The target is an alpha-2,8-polysialyltransferase family protein from Escherichia coli: SVKSSTRIENVIHKYSITRDDIIYANQKYLIEHTLFADSLISILLRIDKPDNARIFIKPHPKEPKKNINAIQKAIKKAKCRDIILITEPDFLIEPVIKKAKIKHLIGLTSSSLVYAPLVSKRCQSYSIAPLMIKLCDNDKSQKGINTLRLHFDILKNFDNVKILSDDITSPSLHDKRIFLGE

The starting design is a 73-residue minibinder: NDPNSPYSYKNMKKTIKKIVKLYAAAGKSEKEIDQGIEIALLLFIYQNDGDSPEVVKQFKELIAYGEKLIAEQ

The two are predicted to dock like this:
């Protein structure tokens, strides 16, 4: 609609989103929010990208305030200036991808990962669910991890979504850059 | 939690049933039918706080329902 299109243009303009930028679409799981946020930022910092490119985190529309706060704290702790949290929670990501010509969408198990390559031929979708599972797997978060695995078992059936996982042949996982296709 | 939402458990069961019937009638492959159901499942968890215990239970029930419907075709 016209109202929805105006909102999308305002988000692109406010954040100066360009096609070199990367979007991460967040989801909620029953995982301790500090662990989740720190794990997320550690993965996103490994993404290889041009120096002027940014990673925009889009919160879930129903993201609790505590989760938002944890993500903001994780960004600040990492002292990264190129990971930015979008504060507008109520817009559709697919129109942003199409209008800004976004090439890379990252998420866990979001349906947006499936839709993005369909609405924009240049957009590739990536799931980091295996990386999050590995970093967040502990006894306290087992319900959330099991739910994430359950959802991922469905998402992995879509061949237009690339699965990002650790290369087990590497001697150090935290030093490995994650390369997205071009 | 909104029972009138198009993404409520009740309405998603109806949507899955419609997908199976319409796709089978259109001659879609079983893989295409599965993918239709799978996208509906991803929408369900996204729209309904998929991390809640009740939605996890409903998600599993919808999976089983979809499998039952495919087997009945």

The binder's second helix lies across a largely hydrophobic target surface that includes Ser111, Val114, Tyr115, Ile154 and Phe158, and ends near target His60, Pro61 and Lys62. The following loop meets target Lys28, Tyr29 and Leu30, and the third helix covers target Thr147, Leu150 and His151. All structures and binding outcomes here are computed, not measured. Each variant is made from the best binder so far, called the parent.

## Variant 1: position 39

The first mutation puts phenylalanine in place of Ile39, a second-helix residue resting on target Ser111, Val114 and Tyr115. This variant will presumably bind far more strongly than the starting design, and it becomes the parent.

The ring keeps those contacts and reaches target Phe158, while binder Gln35 gains a hydrogen bond to the backbone of target Asn157. The larger, aromatic side chain probably fills this hydrophobic patch better.

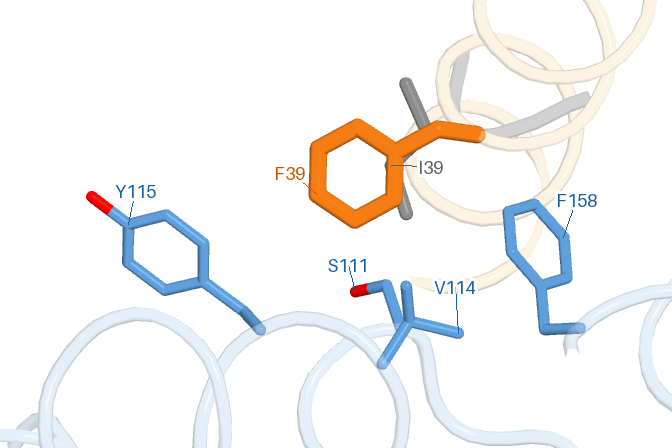
Phenylalanine (orange) in place of Ile39 (gray), with target Ser111, Val114, Tyr115 and Phe158 (blue). Here and below, any dashes link polar atoms that lie close in one sampled model; the text follows the consensus of the predictions, so the two can differ.

## Variant 2: position 39

Next comes tyrosine in place of Phe39, adding a hydroxyl to the ring that touches target Ser111, Val114, Tyr115 and Phe158. With tyrosine, the binder is predicted to hold the target about as firmly, so Phe39 stays.

Tyr39 retains only target Val114 and Phe158, suggesting that a ring against these residues supplies much of the benefit.

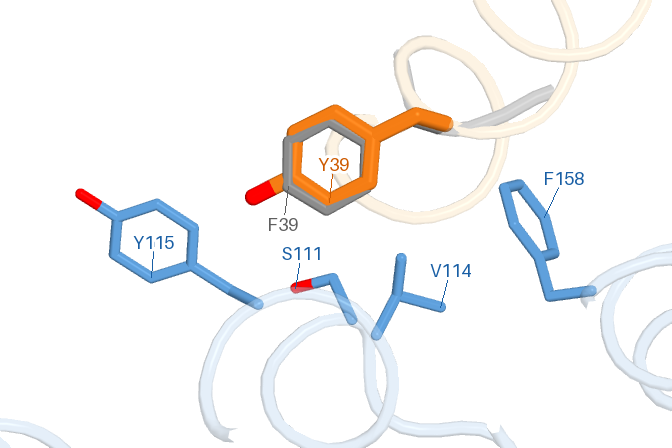
Tyrosine in place of Phe39, with target Ser111, Val114, Tyr115 and Phe158.

## Variant 3: positions 38 and 51

This variant has tyrosine in place of Glu38 and glutamate in place of Asp51. Glu38, in the second helix, touches target Ile154 and Phe158 and hydrogen-bonds to Asn157; Asp51, in the loop, lies against target Lys28, Tyr29 and Leu30. Once both mutations are made, the modelled interaction weakens, and neither is kept.

Tyr38 loses the hydrogen bond, while Glu51 bonds to the backbone of target Tyr29 and Leu30. Contacts elsewhere both form and break, so the cost cannot be assigned to either mutation.

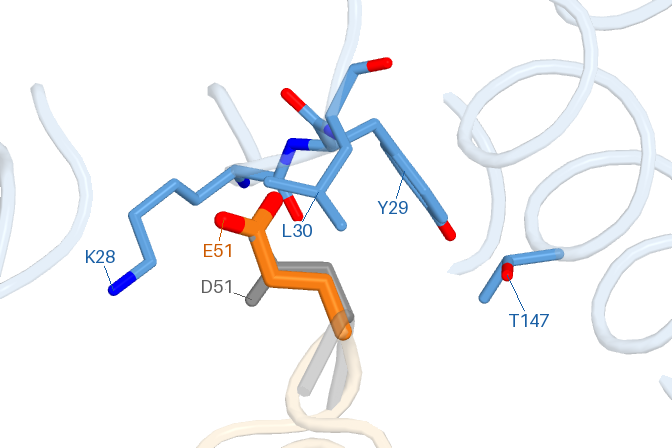
Glutamate in place of Asp51, with target Lys28, Tyr29, Leu30 and Thr147.

## Variant 4: position 45

Valine in place of Ile45 shortens a second-helix side chain that leans on target His151. Compared with the parent, its predicted binding is judged equivalent, and Ile45 stays.

Valine still reaches the histidine, so isoleucine's extra carbon seems to add little.

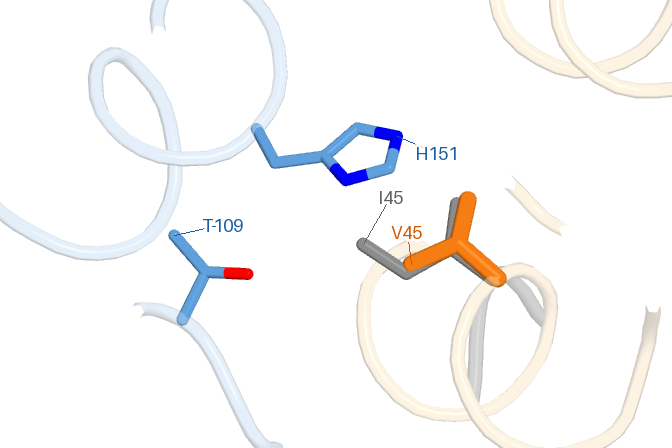
Valine in place of Ile45, with target Thr109 and His151.

## Variant 5: position 50

Serine goes in place of Gly50, a loop residue that only grazes target Thr147 and His151. The resulting complex is predicted to be looser than the parent's, so glycine remains.

Ser50 hydrogen-bonds to the backbone of target Lys28, but binder Phe59 loses touch with target Ile154. The loop may need glycine's small size or backbone freedom more than an added bond.

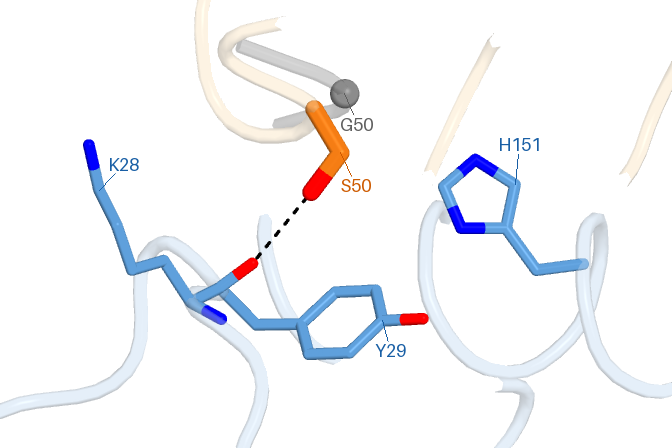
Serine in place of Gly50, with target Lys28, Tyr29 and His151.

## Variant 6: positions 50 and 59

Asparagine in place of the loop's Gly50 comes with tyrosine in place of Phe59, which reaches from the third helix to target Leu150, His151 and Ile154. This variant is expected to bind far more weakly than the parent and is set aside.

No reliable bound arrangement emerges. Crowding at the loop or a buried hydroxyl could be responsible, but the two cannot be separated.

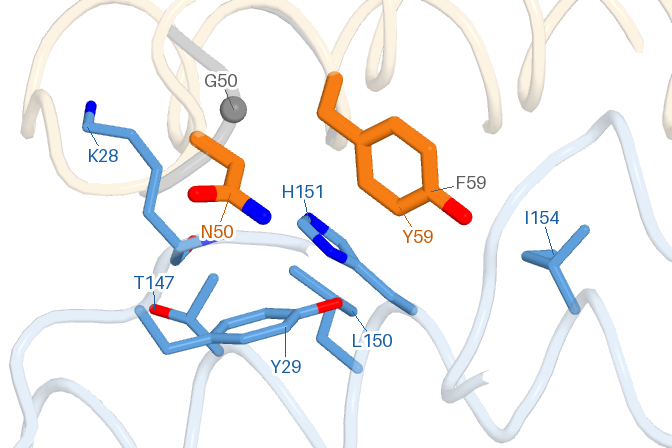
Asparagine in place of Gly50 and tyrosine in place of Phe59, overlaid on the parent's pose, with target Lys28, Tyr29, Leu150, His151 and Ile154.

## Variant 7: position 59

Isoleucine in place of Phe59 removes the ring lying against target Leu150, His151 and Ile154. With this mutation, the modelled binder holds the target less firmly, and the parent stands.

Ile59 touches only target Leu150. Other contacts shift in both directions, with binder Tyr46 leaving target His60 and binder Leu41 meeting target Ile154. Isoleucine branches close to the backbone, which may be an awkward shape for this surface.

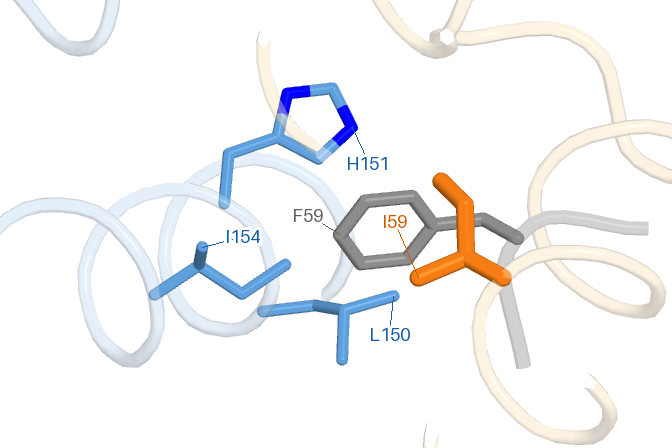
Isoleucine in place of Phe59, with target Leu150, His151 and Ile154.

## Variant 8: positions 48 and 50

Here tryptophan stands in place of Asn48, which ends the second helix without a lasting target contact, and glutamate in place of Gly50, near target Thr147 and His151. Once these mutations are made, the predicted interaction is severely undermined, and both are dropped.

The binder cannot be placed with confidence. The result fits a need for glycine at position 50, though the bulky tryptophan may contribute.

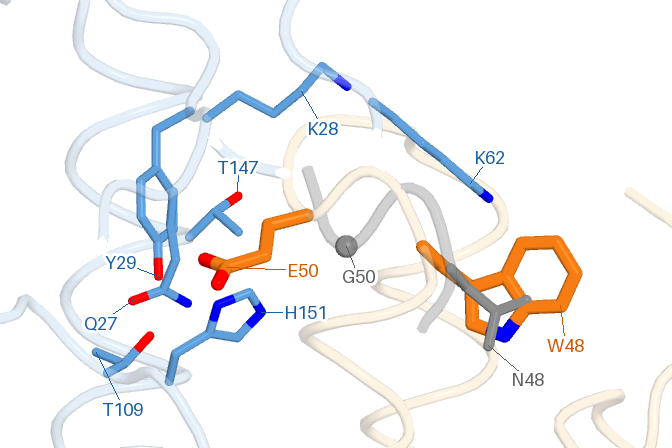
Tryptophan in place of Asn48 and glutamate in place of Gly50, overlaid on the parent's pose, with target Lys28, Tyr29, Lys62 and His151.

## Variant 9: position 46

Isoleucine goes in place of Tyr46, a second-helix residue that rests on target His60 and Pro61 and bonds through its backbone to His60. Set against the parent, its computed binding is judged far worse, so Tyr46 stays.

There is no dependable structure to explain why. A branched, wholly nonpolar side chain may suit this partly polar neighborhood poorly.

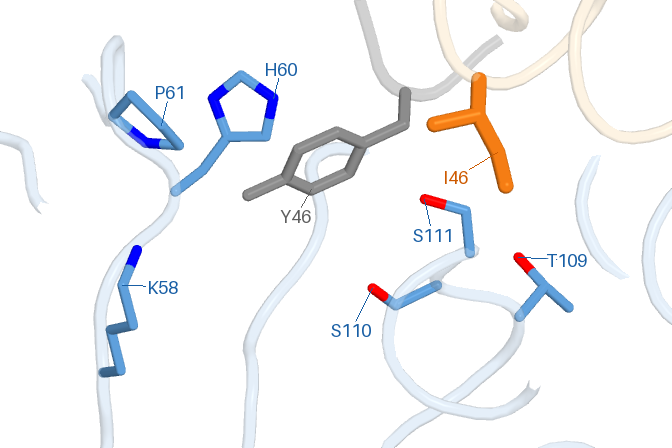
Isoleucine in place of Tyr46, with target His60, Pro61, Ser110 and Ser111.

## Variant 10: positions 45 and 46

Histidine in place of Ile45, beside target His151, now accompanies isoleucine in place of Tyr46, beside target His60 and Pro61. This complex is predicted to be far looser than the parent's, and the pair is discarded.

Again the binder's position is uncertain. Ile46 alone produces a large loss, so little can be learned about histidine except that it offers no rescue.

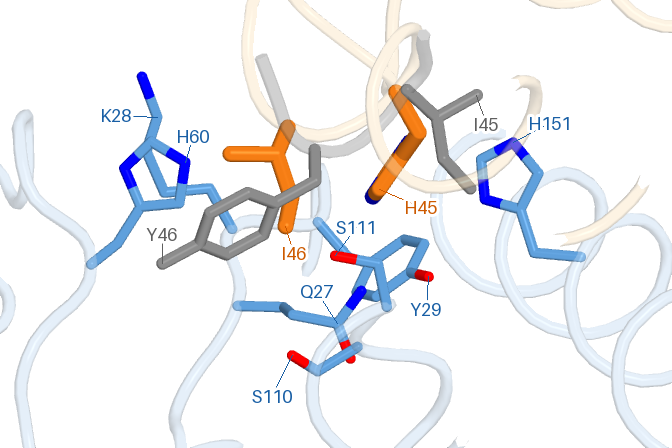
Histidine in place of Ile45 and isoleucine in place of Tyr46, with target Lys28, His60, Ser110, Ser111 and His151.

## Variant 11: position 50

Leucine in place of Gly50 adds hydrophobic bulk where the loop skims target Thr147 and His151. The variant will presumably bind far more weakly than the parent, which is retained.

No trustworthy complex is found. Since serine costs something and leucine costs more, limited room is a plausible explanation.

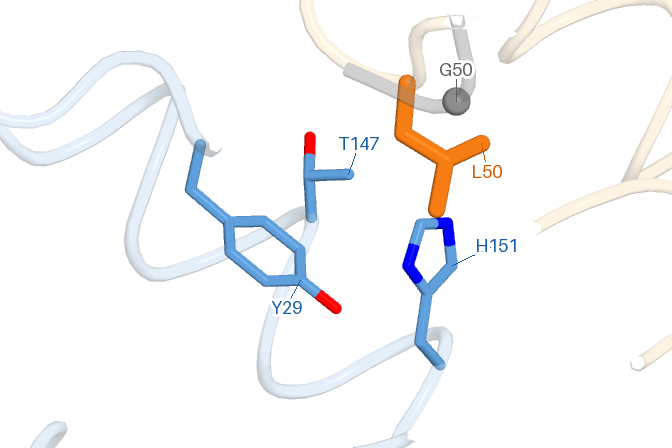
Leucine in place of Gly50, overlaid on the parent's pose, with target Tyr29, Thr147 and His151.

## Variant 12: positions 48 and 51

This variant carries arginine in place of Asn48, which has no regular target partner, and tyrosine in place of Asp51, which meets target Lys28, Tyr29 and Leu30. With both, the binder is expected to hold the target far less firmly, and neither is kept.

The new contacts cannot be reliably modelled. Adding a positive charge and removing a negative one near target Lys28 may be unfavorable, as may the extra bulk.

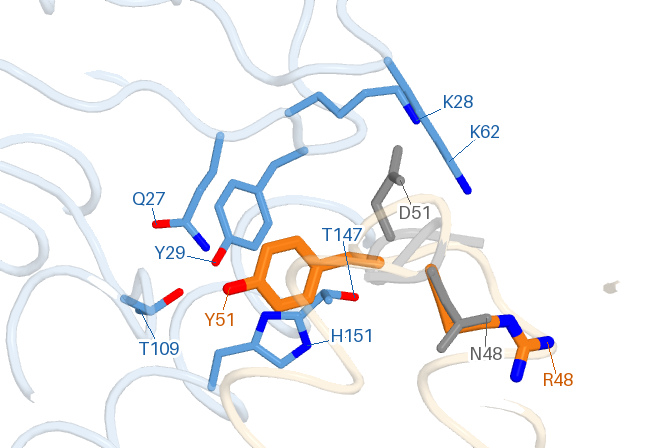
Arginine in place of Asn48 and tyrosine in place of Asp51, overlaid on the parent's pose, with target Gln27, Lys28, Tyr29 and Lys62.

## Variant 13: positions 38 and 46

Alanine in place of Glu38 is paired with glutamate in place of Tyr46. Glu38 touches target Ile154 and Phe158 and bonds to Asn157, while Tyr46 sits on target His60 and Pro61. Once both mutations are made, the predicted interaction is greatly strengthened, and this variant becomes the parent.

Ala38 still touches target Asn157 and Phe158, and Glu46 hydrogen-bonds to target Ser111. Binder Lys31 gains a salt bridge to target Asp159, and binder Leu41 and Ile63 settle against target Ile154. A carboxylate suits a serine partner, and alanine may let the helix seat better, but neither mutation can be credited alone.

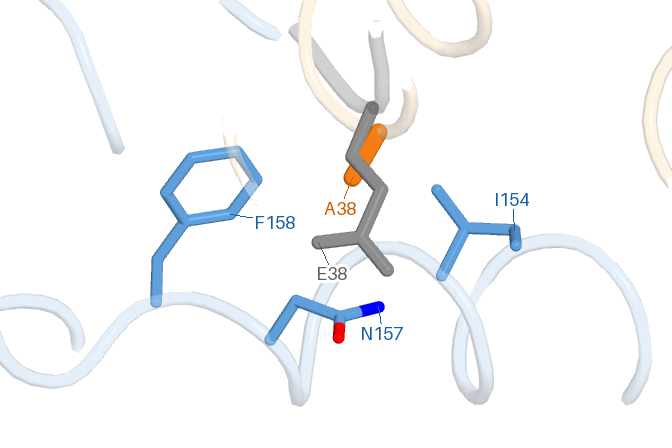
Alanine in place of Glu38, with target Ile154, Asn157 and Phe158.

## Variant 14: positions 45 and 67

Glycine goes in place of Ile45, against target His151, and lysine in place of Glu67, a third-helix residue with no consistent target contact. The variant's computed binding is judged about equal to the parent's, so the parent stays.

Gly45 hardly reaches the histidine, and Lys67 finds no steady partner. Added packing of binder Glu46 against target Ser110 and Ser111 may help offset losses such as binder Val56 leaving target Thr147.

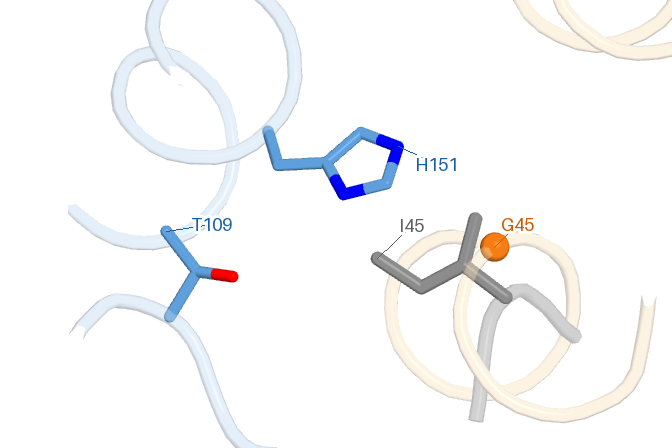
Glycine in place of Ile45, with target Thr109 and His151.

## Variant 15: position 59

Leucine in place of Phe59 alters the third helix where it meets target Leu150, His151 and Ile154. The modelled complex is likely tighter, and this variant becomes the parent.

Leu59 gives up target His151 but keeps Leu150 and Ile154. Binder Glu46 adds a hydrogen bond to target Ser110, while binder Leu42 loses target Leu155. Leucine branches farther out than isoleucine, which may explain its better reach, although the two are tested in different parents.

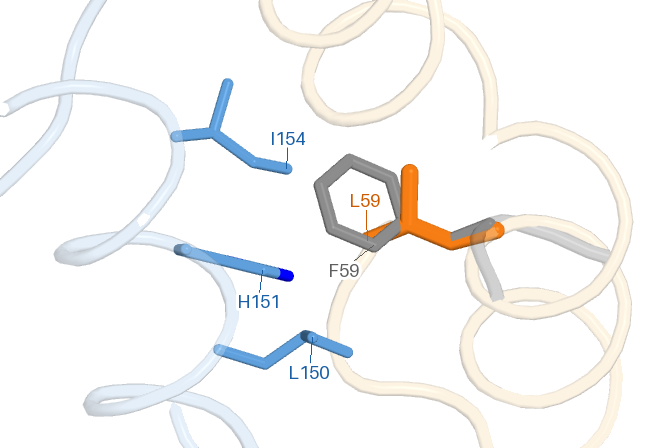
Leucine in place of Phe59, with target Leu150, His151 and Ile154.

## Variant 16: position 45

Tyrosine in place of Ile45 brings a large ring to the contact with target His151. This variant is expected to show far weaker binding than the parent and is not kept.

Tyr45 still touches the histidine, but binder Asp49 loses its salt bridge to target Lys28, and binder Asp51 also leaves that lysine. Since smaller residues can be tolerated here, the ring probably displaces the neighboring loop.

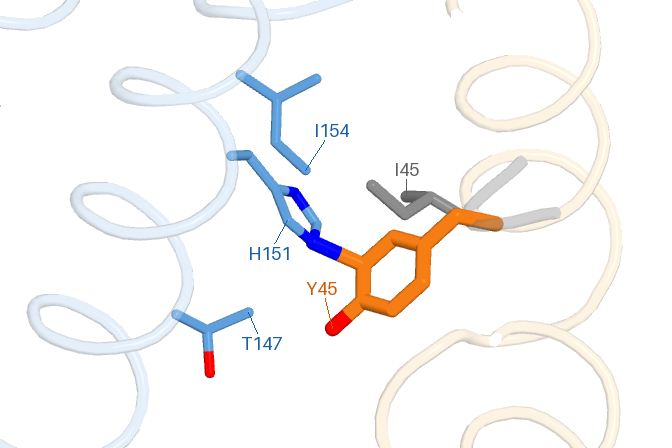
Tyrosine in place of Ile45, with target Thr147, His151 and Ile154.

## Variant 17: positions 42 and 45

Methionine goes in place of Leu42, which extends from the second helix to target Ser111, Ile154 and Phe158, and alanine in place of Ile45, next to target His151. With this pair, the binder is predicted to hold the target less firmly, leaving the parent unchanged.

Met42 adds target Val114, Ala45 only brushes the histidine, and binder Glu46 loses its bond to target Ser110. Glycine appears tolerable at position 45, which casts suspicion on the flexible methionine without isolating it.

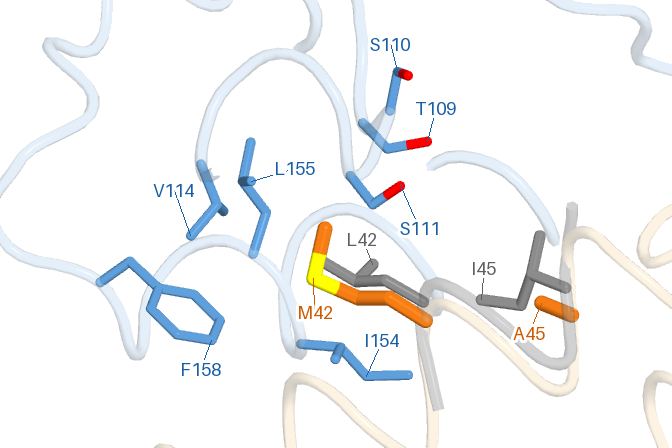
Methionine in place of Leu42 and alanine in place of Ile45, with target Ser110, Ser111, Val114, Ile154 and Phe158.

## Variant 18: position 49

Glutamate in place of Asp49 lengthens a loop side chain that forms a salt bridge with target Lys28. Once the mutation is made, the predicted interaction remains about as strong as the parent's, and Asp49 stays.

Glu49 pairs with both target Lys28 and Lys62, while binder Glu46 loses some packing on target Ser110. Salt bridges between flexible side chains often add little, which may be the case here.

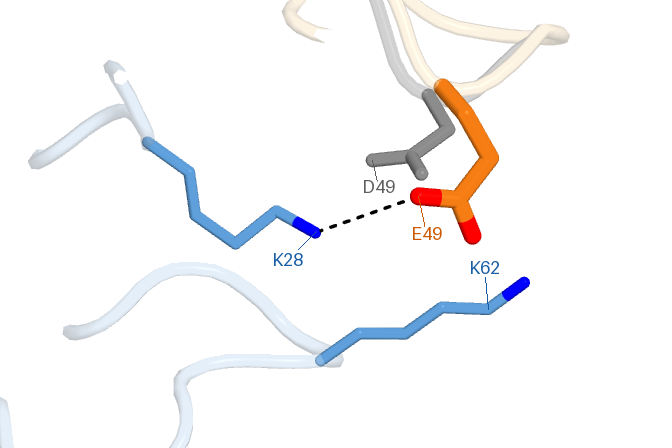
Glutamate in place of Asp49, with target Lys28 and Lys62.

## The resulting design

The best design overall is variant 15: NDPNSPYSYKNMKKTIKKIVKLYAAAGKSEKEIDQGIAFALLLFIEQNDGDSPEVVKQLKELIAYGEKLIAEQ

It carries phenylalanine in place of Ile39, alanine in place of Glu38, glutamate in place of Tyr46 and leucine in place of Phe59. Its interface is modelled with confidence, and its predicted binding is far better than the starting design's.

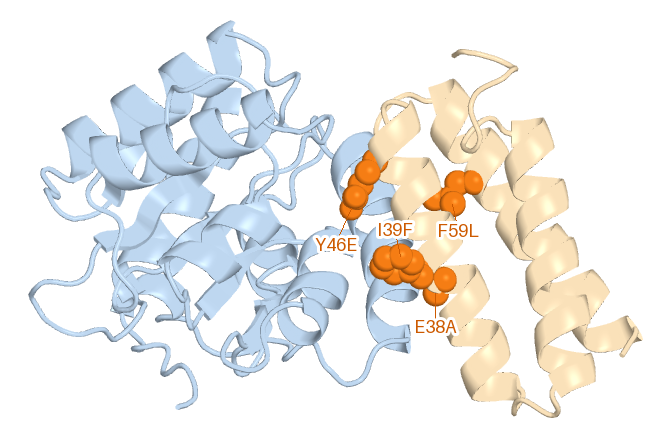
The final complex, with the target in pale blue, the binder in pale orange and the side chains that differ from the start as orange spheres.

The predictions favor a hydrophobic center on the binder: an aromatic ring at position 39 against target Val114 and Phe158, leucine at 42 against target Ile154 and Phe158, and leucine at 59 across target Leu150 and Ile154. They also favor alanine at 38 together with glutamate at 46, which bonds to target Ser110 and Ser111. At the edges, acidic binder residues at 49 and 51 meet target Lys28, and binder Lys31 pairs with target Asp159.

The same predictions favor keeping glycine at binder position 50 and a modest side chain at 45. They argue against isoleucine at 46 or 59, tyrosine at 45 and, less certainly because they are tested only alongside other mutations, large residues at 48.